# Shaping a minibinder for a Solibacillus isochorismatase

The target was a protein from Solibacillus annotated as an isochorismatase, and the sequence used here may represent a single domain of it.

Target sequence: MTTQTDFTMEQLRELVAQYVTEPIDTIADEDYLLDVGIDSITMMTIVEELRQKGFALTFIQLADEPTIYGWHRLIKQSMADYGG

The binding site was a mostly helical surface, where methionine, isoleucine and phenylalanine side chains lay among polar and charged neighbors. The binder was a helical miniprotein of 93 residues.

Starting binder: SPRMLIKLFREYLVAAAYMPQVTVGSEEFESFMFNVGIDDEELEEMYEDIVRLVRKIRSMPADDAKDLKEELDEKADAFEDRAEEVLDEKNNQ

Co-folded model of the target and the binder:
Amino acid sequence: MTTQTDFTMEQLRELVAQYVTEPIDTIADEDYLLDVGIDSITMMTIVEELRQKGFALTFIQLADEPTIYGWHRLIKQSMADYGG
Amino acid sequence: SPRMLIKLFREYLVAAAYMPQVTVGSEEFESFMFNVGIDDEELEEMYEDIVRLVRKIRSMPADDAKDLKEELDEKADAFEDRAEEVLDEKNNQ
């Protein structure tokens, strides 16, 4: 059973760190994640992990802006919609 | 870019047959159409066929699904071609 809680930029960076090919502290919030080992398979996995945490996100939403900044914005937007 | 999203969605559809935890449903198709900026009834029908095929492949042992996986690859190519055609038509108007 998944529950939705506050999800910070740092928690997102920790999640992304599991999949990137470079140290997460070398990756800026605006860096294109497809350049650092995030491919379609990885994005699918991340989407499902985020859905398990209660965030109603889709693969294409993540693929449209594949950056830490963009994904955190989508997560925050999902939190607002869920809470409403 | 819309063309990159079409390519990535094609990869998603094929890979979903091997990843039963990955959601393939109406929300995913609607999100695709919205973010690429296209709308087409033929794509919807093609997507529904692909989803049925993905679910069929998931329901059988991997070694038994080889011909269906090849069929999925062909259907995903056709979907991608149609999506690019719809995008090109929209951009040229």

All structures and binding outcomes described here came from computational prediction, and none was measured in an experiment.

In the starting complex, the binder's helix 1 lay across target I60, F59 and M44 and reached target S40. The following loop met target I41, M44 and E48, while helix 2 touched target R51, T58 and I60. A script chose the substitutions, and each variant was built on and compared with the current lead, initially the starting binder.

## Helix 1, the loop and their polar partners

The first substitution, E11Y, put a tyrosine in place of a helix 1 glutamate that hydrogen-bonded to target S40. It was predicted to weaken binding and was dropped. The variant could not be placed reliably on the target. Tyrosine can also form hydrogen bonds, but its rigid ring may have held the hydroxyl in the wrong place for the serine.

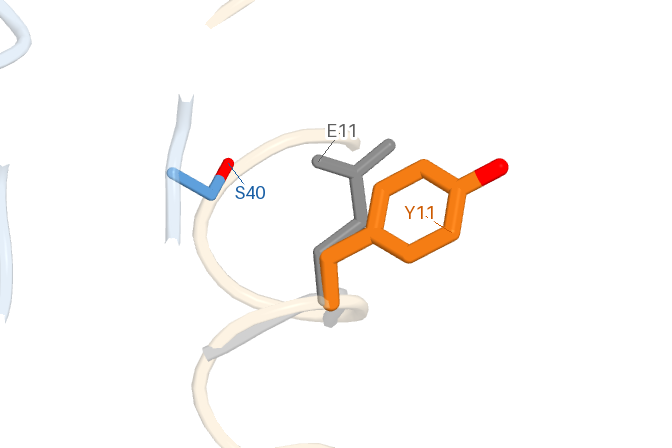
E11Y near target S40, with the old side chain in gray, the new one in orange and the target residue in blue. Throughout, dashed lines are the polar contacts of just the one model drawn; the text goes by what most predictions agree on, which may be fewer bonds.

In the binder's loop, T23 hydrogen-bonded to target E48 through both backbone and side chain. T23H left predicted binding about the same, so the threonine stayed. The modelled pose was too uncertain to show whether histidine took over those bonds.

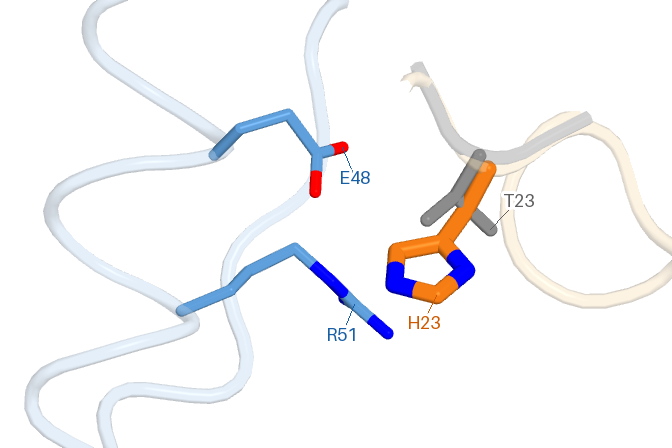
T23H with target E48 and R51.

E27H changed a helix 2 glutamate that only grazed target R51 and T58. Predicted binding hardly moved, and the current lead stood. The binder shifted on the target, leaving the histidine in faint contact with target D39. Probably neither side chain contributed much.

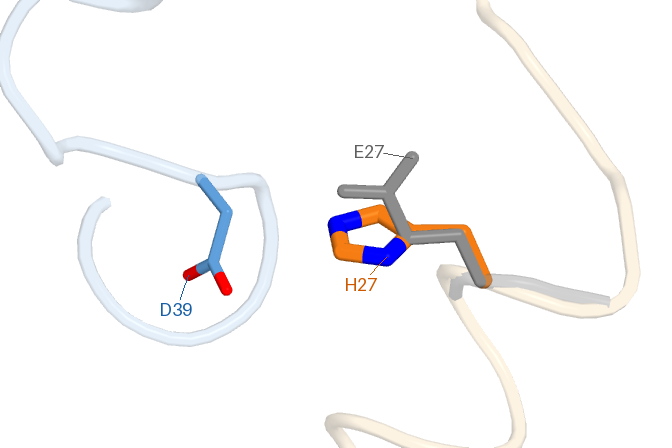
E27H near target D39, with the old binder laid onto the new pose.

The next variant paired Y12M in helix 1 with Q21F in the loop. Binder Y12 had rested against target M44 and F59, while Q21 just reached target E48. The pair made no real difference to predicted binding and was not kept. Methionine retained the tyrosine's partners, suggesting that an aromatic ring was not essential there. The new phenylalanine lay against target T45 and E48, polar residues that may have offered it little reward.

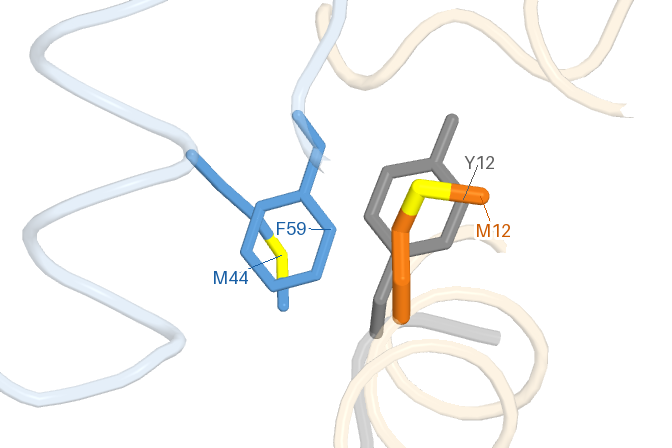
Y12M with target M44 and F59.

## The surface around target F59 and I60

E28R and F32N came together in helix 2, where E28 formed a salt bridge with target R51 and F32 brushed target I60. This combination was predicted to impair binding and was set aside. No dependable pose emerged. An arginine facing the target's arginine could have caused repulsion, and losing the phenylalanine could have loosened local packing, but the variant did not separate these possibilities.

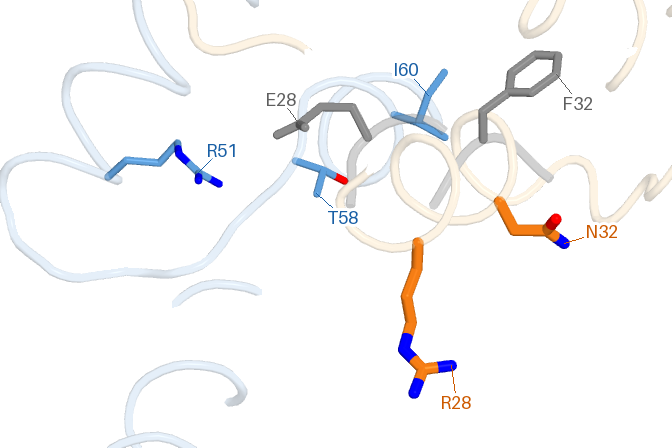
E28R and F32N with target R51, T58 and I60, the variant laid onto the earlier design's pose.

L5F and L8F enlarged two leucines in helix 1. Binder L5 had nestled against target I60, A63 and D64, and L8 against target F59. The substitutions were predicted to weaken binding, so both leucines remained. The binder's position became uncertain, perhaps because one or both rigid rings were too bulky for the available space.

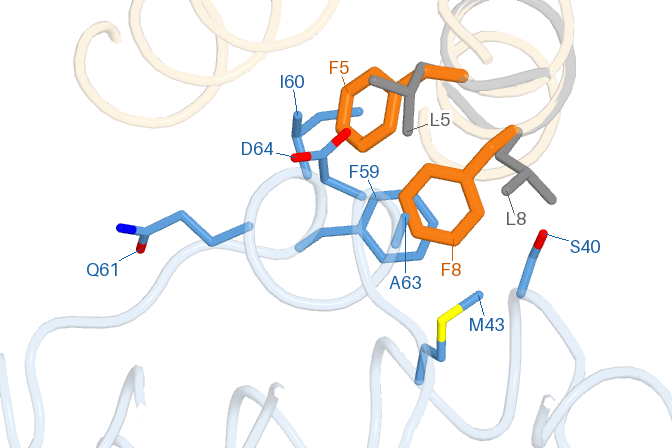
L8F and L5F with target S40, M43, F59, I60, Q61, A63 and D64, the variant laid onto the earlier design's pose.

Another helix 1 pair, L8M and Y12F, altered the leucine touching target F59 and the tyrosine touching target M44 and F59. This variant was predicted to improve binding and became the current lead. Binder M8 now reached target M43 and A63 as well as F59, F12 kept the tyrosine's partners, and binder T23 settled against target R51. Flexible, unbranched methionine may have followed the surface better than leucine, while removing the tyrosine hydroxyl may have suited the nonpolar surroundings. Neither substitution could be credited alone.

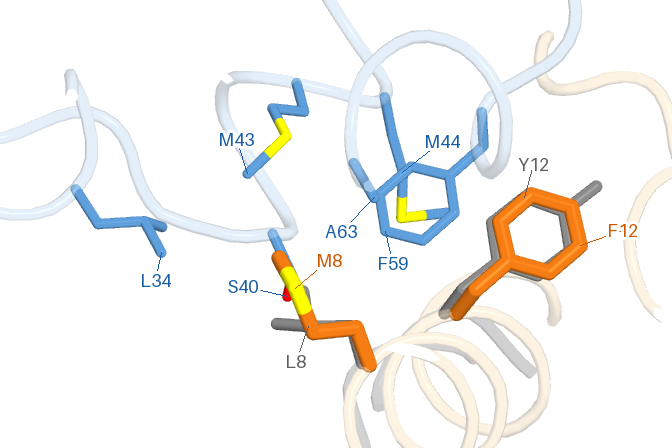
L8M and Y12F with target L34, S40, M43, M44, F59 and A63.

L5F then appeared alongside E27Q, replacing the leucine against target I60, A63 and D64 and the glutamate that skimmed target R51 and T58. Together they were predicted to impair binding and were discarded. The complex was too uncertain for its contacts to be read. Suspicion fell on L5F, since both variants containing it had lost ground and position 27 had tolerated histidine, though it was not tested alone.

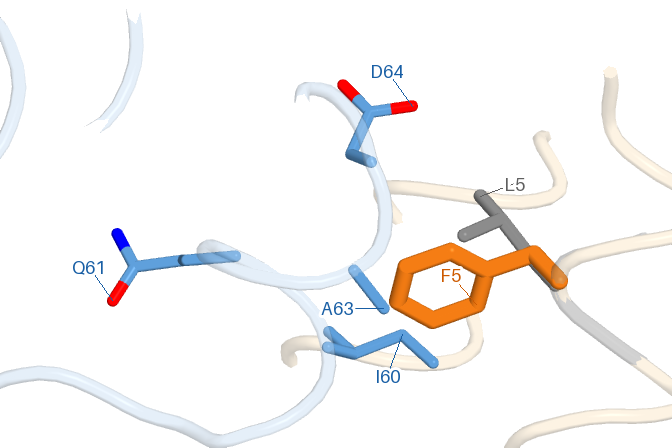
L5F with target I60, Q61, A63 and D64, the variant laid onto the earlier design's pose.

F9L and E28H changed a helix 1 residue lying on target I60 and the helix 2 glutamate paired with target R51. Predicted binding stayed roughly level, and neither was carried forward. Binder L9 still touched target I60, while H28 lay against target T58 and F59 and hydrogen-bonded to the latter's backbone. Binder S31 gained contact with target I60, and binder T23 lost its packing against target R51. The gains and losses may have cancelled, and the salt bridge appeared replaceable.

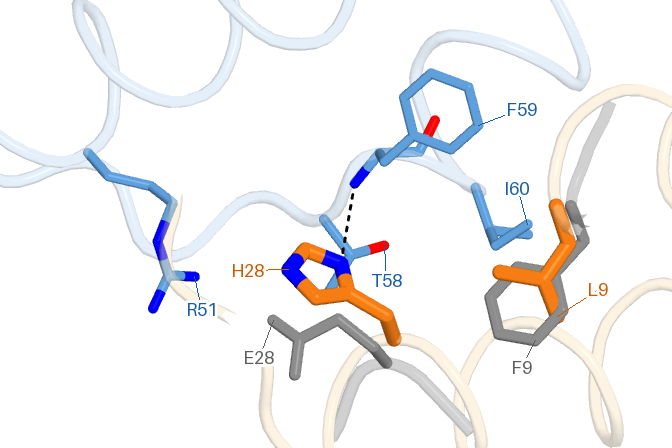
E28H and F9L with target R51, T58, F59 and I60.

## Helices 1 and 2, in and around the contact face

Y18S in helix 1 and F34E in helix 2 replaced aromatic residues that had no consistent contact with the target. The pair was predicted to strengthen binding greatly and gave the new current lead. Neither new residue made a lasting contact either, so the interface did not explain the gain. Polar side chains may have favored the binder's fold or made competing poses less attractive, but each substitution's share was unknown.

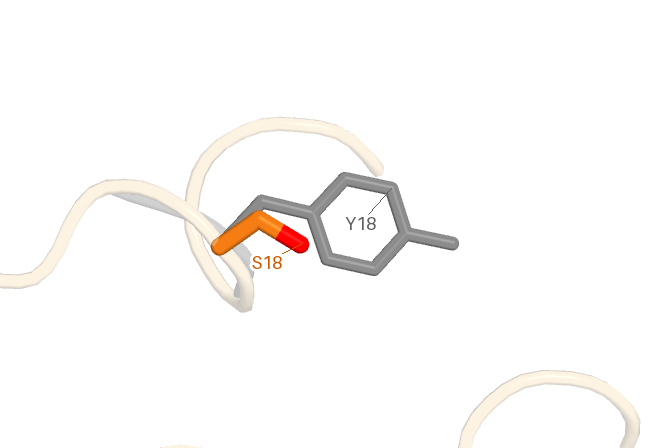
Y18S, with no target residue close enough to be drawn.

L5A trimmed the helix 1 leucine that sat against target I60, A63 and D64. This single substitution was predicted to weaken binding sharply, and leucine was retained. Alanine reached only target I60, and a new contact between binder N35 and target D64 did not make up the difference. A methyl group was probably too short to cover this patch.

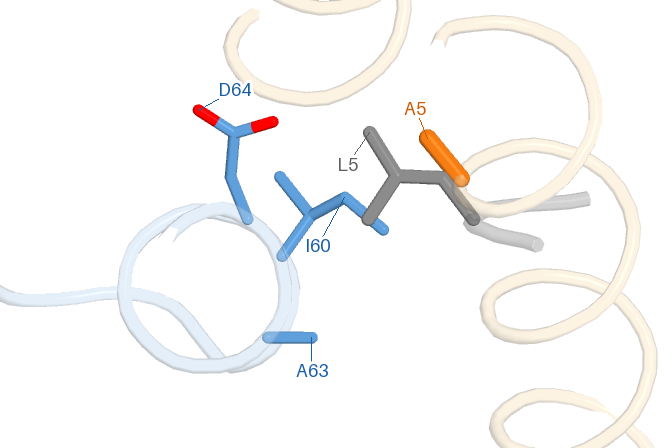
L5A with target I60, A63 and D64.

On helix 2, N35H replaced an asparagine that leaned on target I60. It was predicted to improve binding and joined the current lead. Histidine kept that contact and extended to target Q61 and D64, although binder T23 lost its backbone hydrogen bond to target E48. The flat, polar ring plausibly suited a spot where an isoleucine bordered polar side chains.

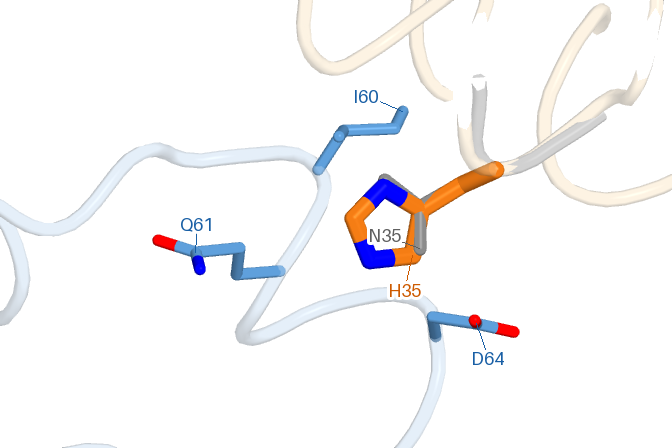
N35H with target I60, Q61 and D64.

About a turn away, F32V changed the binder phenylalanine that made only glancing contact with target I60. The substitution was predicted to impair binding severely and was rejected. No trustworthy pose remained. So slight a contact hardly explained the loss, which suggested that the ring supported the binder's own structure, or that branched valine sat poorly in the helix. A structural role would also fit the earlier decline with E28R and F32N.

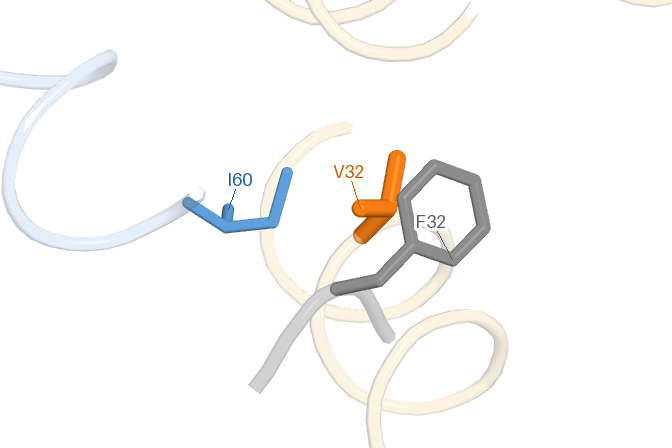
F32V with target I60.

## The scaffold and the start of helix 1

P2A in helix 1 and E80A in helix 4 involved binder residues with no regular partner on the target. Predicted binding was essentially unchanged, and the current lead stayed. Neither alanine engaged the target. Binder T23 regained its backbone hydrogen bond to target E48, and binder E28 recovered a salt bridge to target R51 that had lapsed, yet neither brought an evident net benefit.

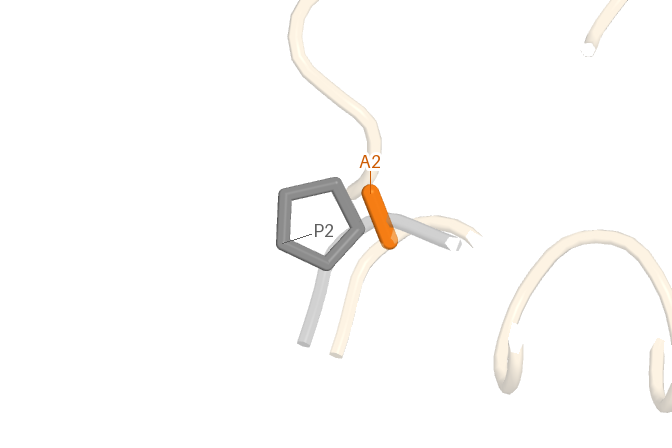
P2A, with no target residue near enough to show.

K7P in helix 1 came with V54I in helix 3, again at positions without persistent target contacts. The variant was predicted to weaken binding substantially and was not adopted. The new residues also lacked such contacts. Binder E11 gained packing against target S40, while binder T23 regained its backbone bond to target E48 and lost a hydrogen bond to target R51. Proline, which cannot donate a helical backbone hydrogen bond, may have distorted helix 1, although an effect of V54I could not be excluded.

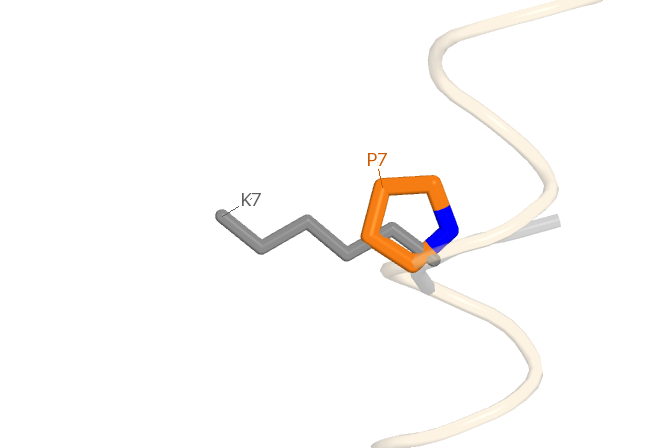
K7P, with no target residue within drawing range.

D63E and D73A altered two aspartates in the binder's helix 4, neither in sustained contact with the target. They were predicted to leave binding much as it was and were not kept. The replacements found no stable partners, and binder T23 lost its hydrogen bond to target R51, apparently at little cost.

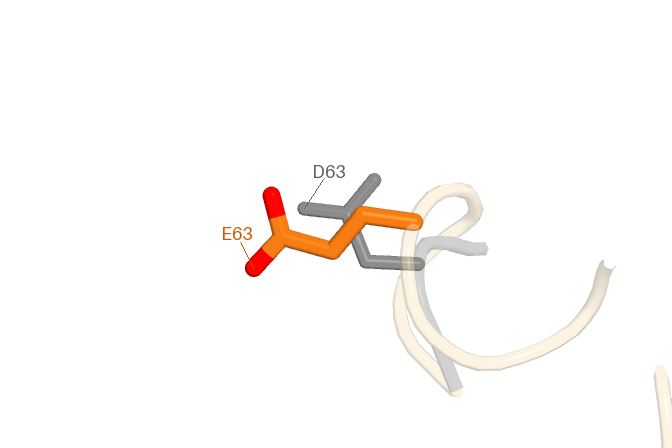
Binder substitution D63E, with no target residue close enough to appear.

L5W placed tryptophan at the helix 1 position where leucine met target I60, A63 and D64. It was predicted to impair binding by a wide margin, so leucine stayed. The binder adopted a different pose, with W5 against target M44 and E48 and hydrogen-bonded to the latter. The large ring probably could not fit the original patch, in keeping with the variants that carried phenylalanine there.

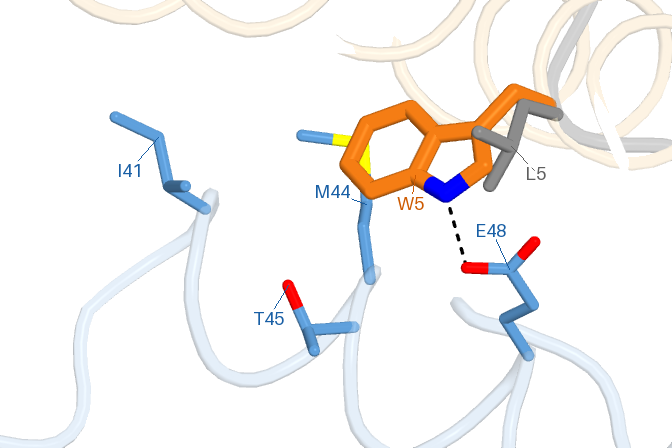
L5W with target I41, M44, T45 and E48, the old binder laid onto the new pose.

## The interface as a whole

The best design was the one completed by N35H, which also carried L8M, Y12F, Y18S and F34E. Together these substitutions were predicted to strengthen binding greatly over the start, and the interface was modelled with confidence.

Final binder: SPRMLIKMFREFLVAAASMPQVTVGSEEFESFMEHVGIDDEELEEMYEDIVRLVRKIRSMPADDAKDLKEELDEKADAFEDRAEEVLDEKNNQ

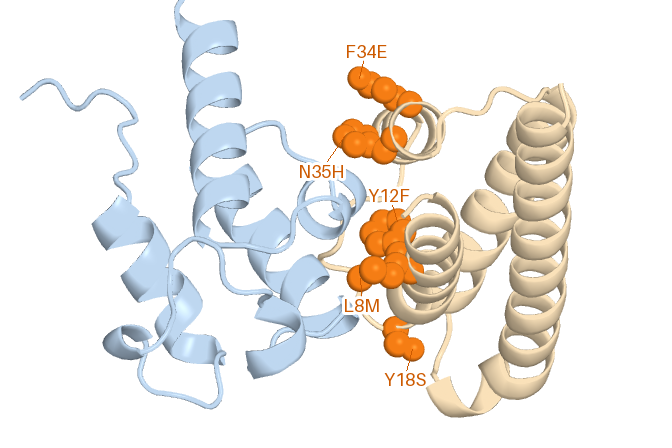
The whole final complex, with the target in pale blue, the binder in pale orange and the side chains that differ from the start as orange spheres.

The predictions favored a hydrophobic stripe along the binder's helix 1. Position 5 did best with leucine against target I60, A63 and D64. Methionine at 8, reaching target L34, M43, F59 and A63, was favored together with phenylalanine at 12, on target M44 and F59. Binder F9 covered target I60, while binder A15 and the loop residues M19 and V22 gathered around target M44.

Around that stripe, the favored design used polar side chains: binder E11 hydrogen-bonded to target S40, binder T23 to target E48 and R51, and binder S31 to target T58. Histidine at binder position 35 spanned target I60, Q61 and D64. Outside the direct contacts, the predictions preferred the polar pair S18 and E34 to the binder's original aromatics.

The predictions argued against making binder L5 much smaller or larger, putting tyrosine at 11, or giving up the phenylalanine at 32, however marginal its contact looked. Less directly, they also cautioned against a proline inside helix 1, the helix that carried most of the hydrophobic interface.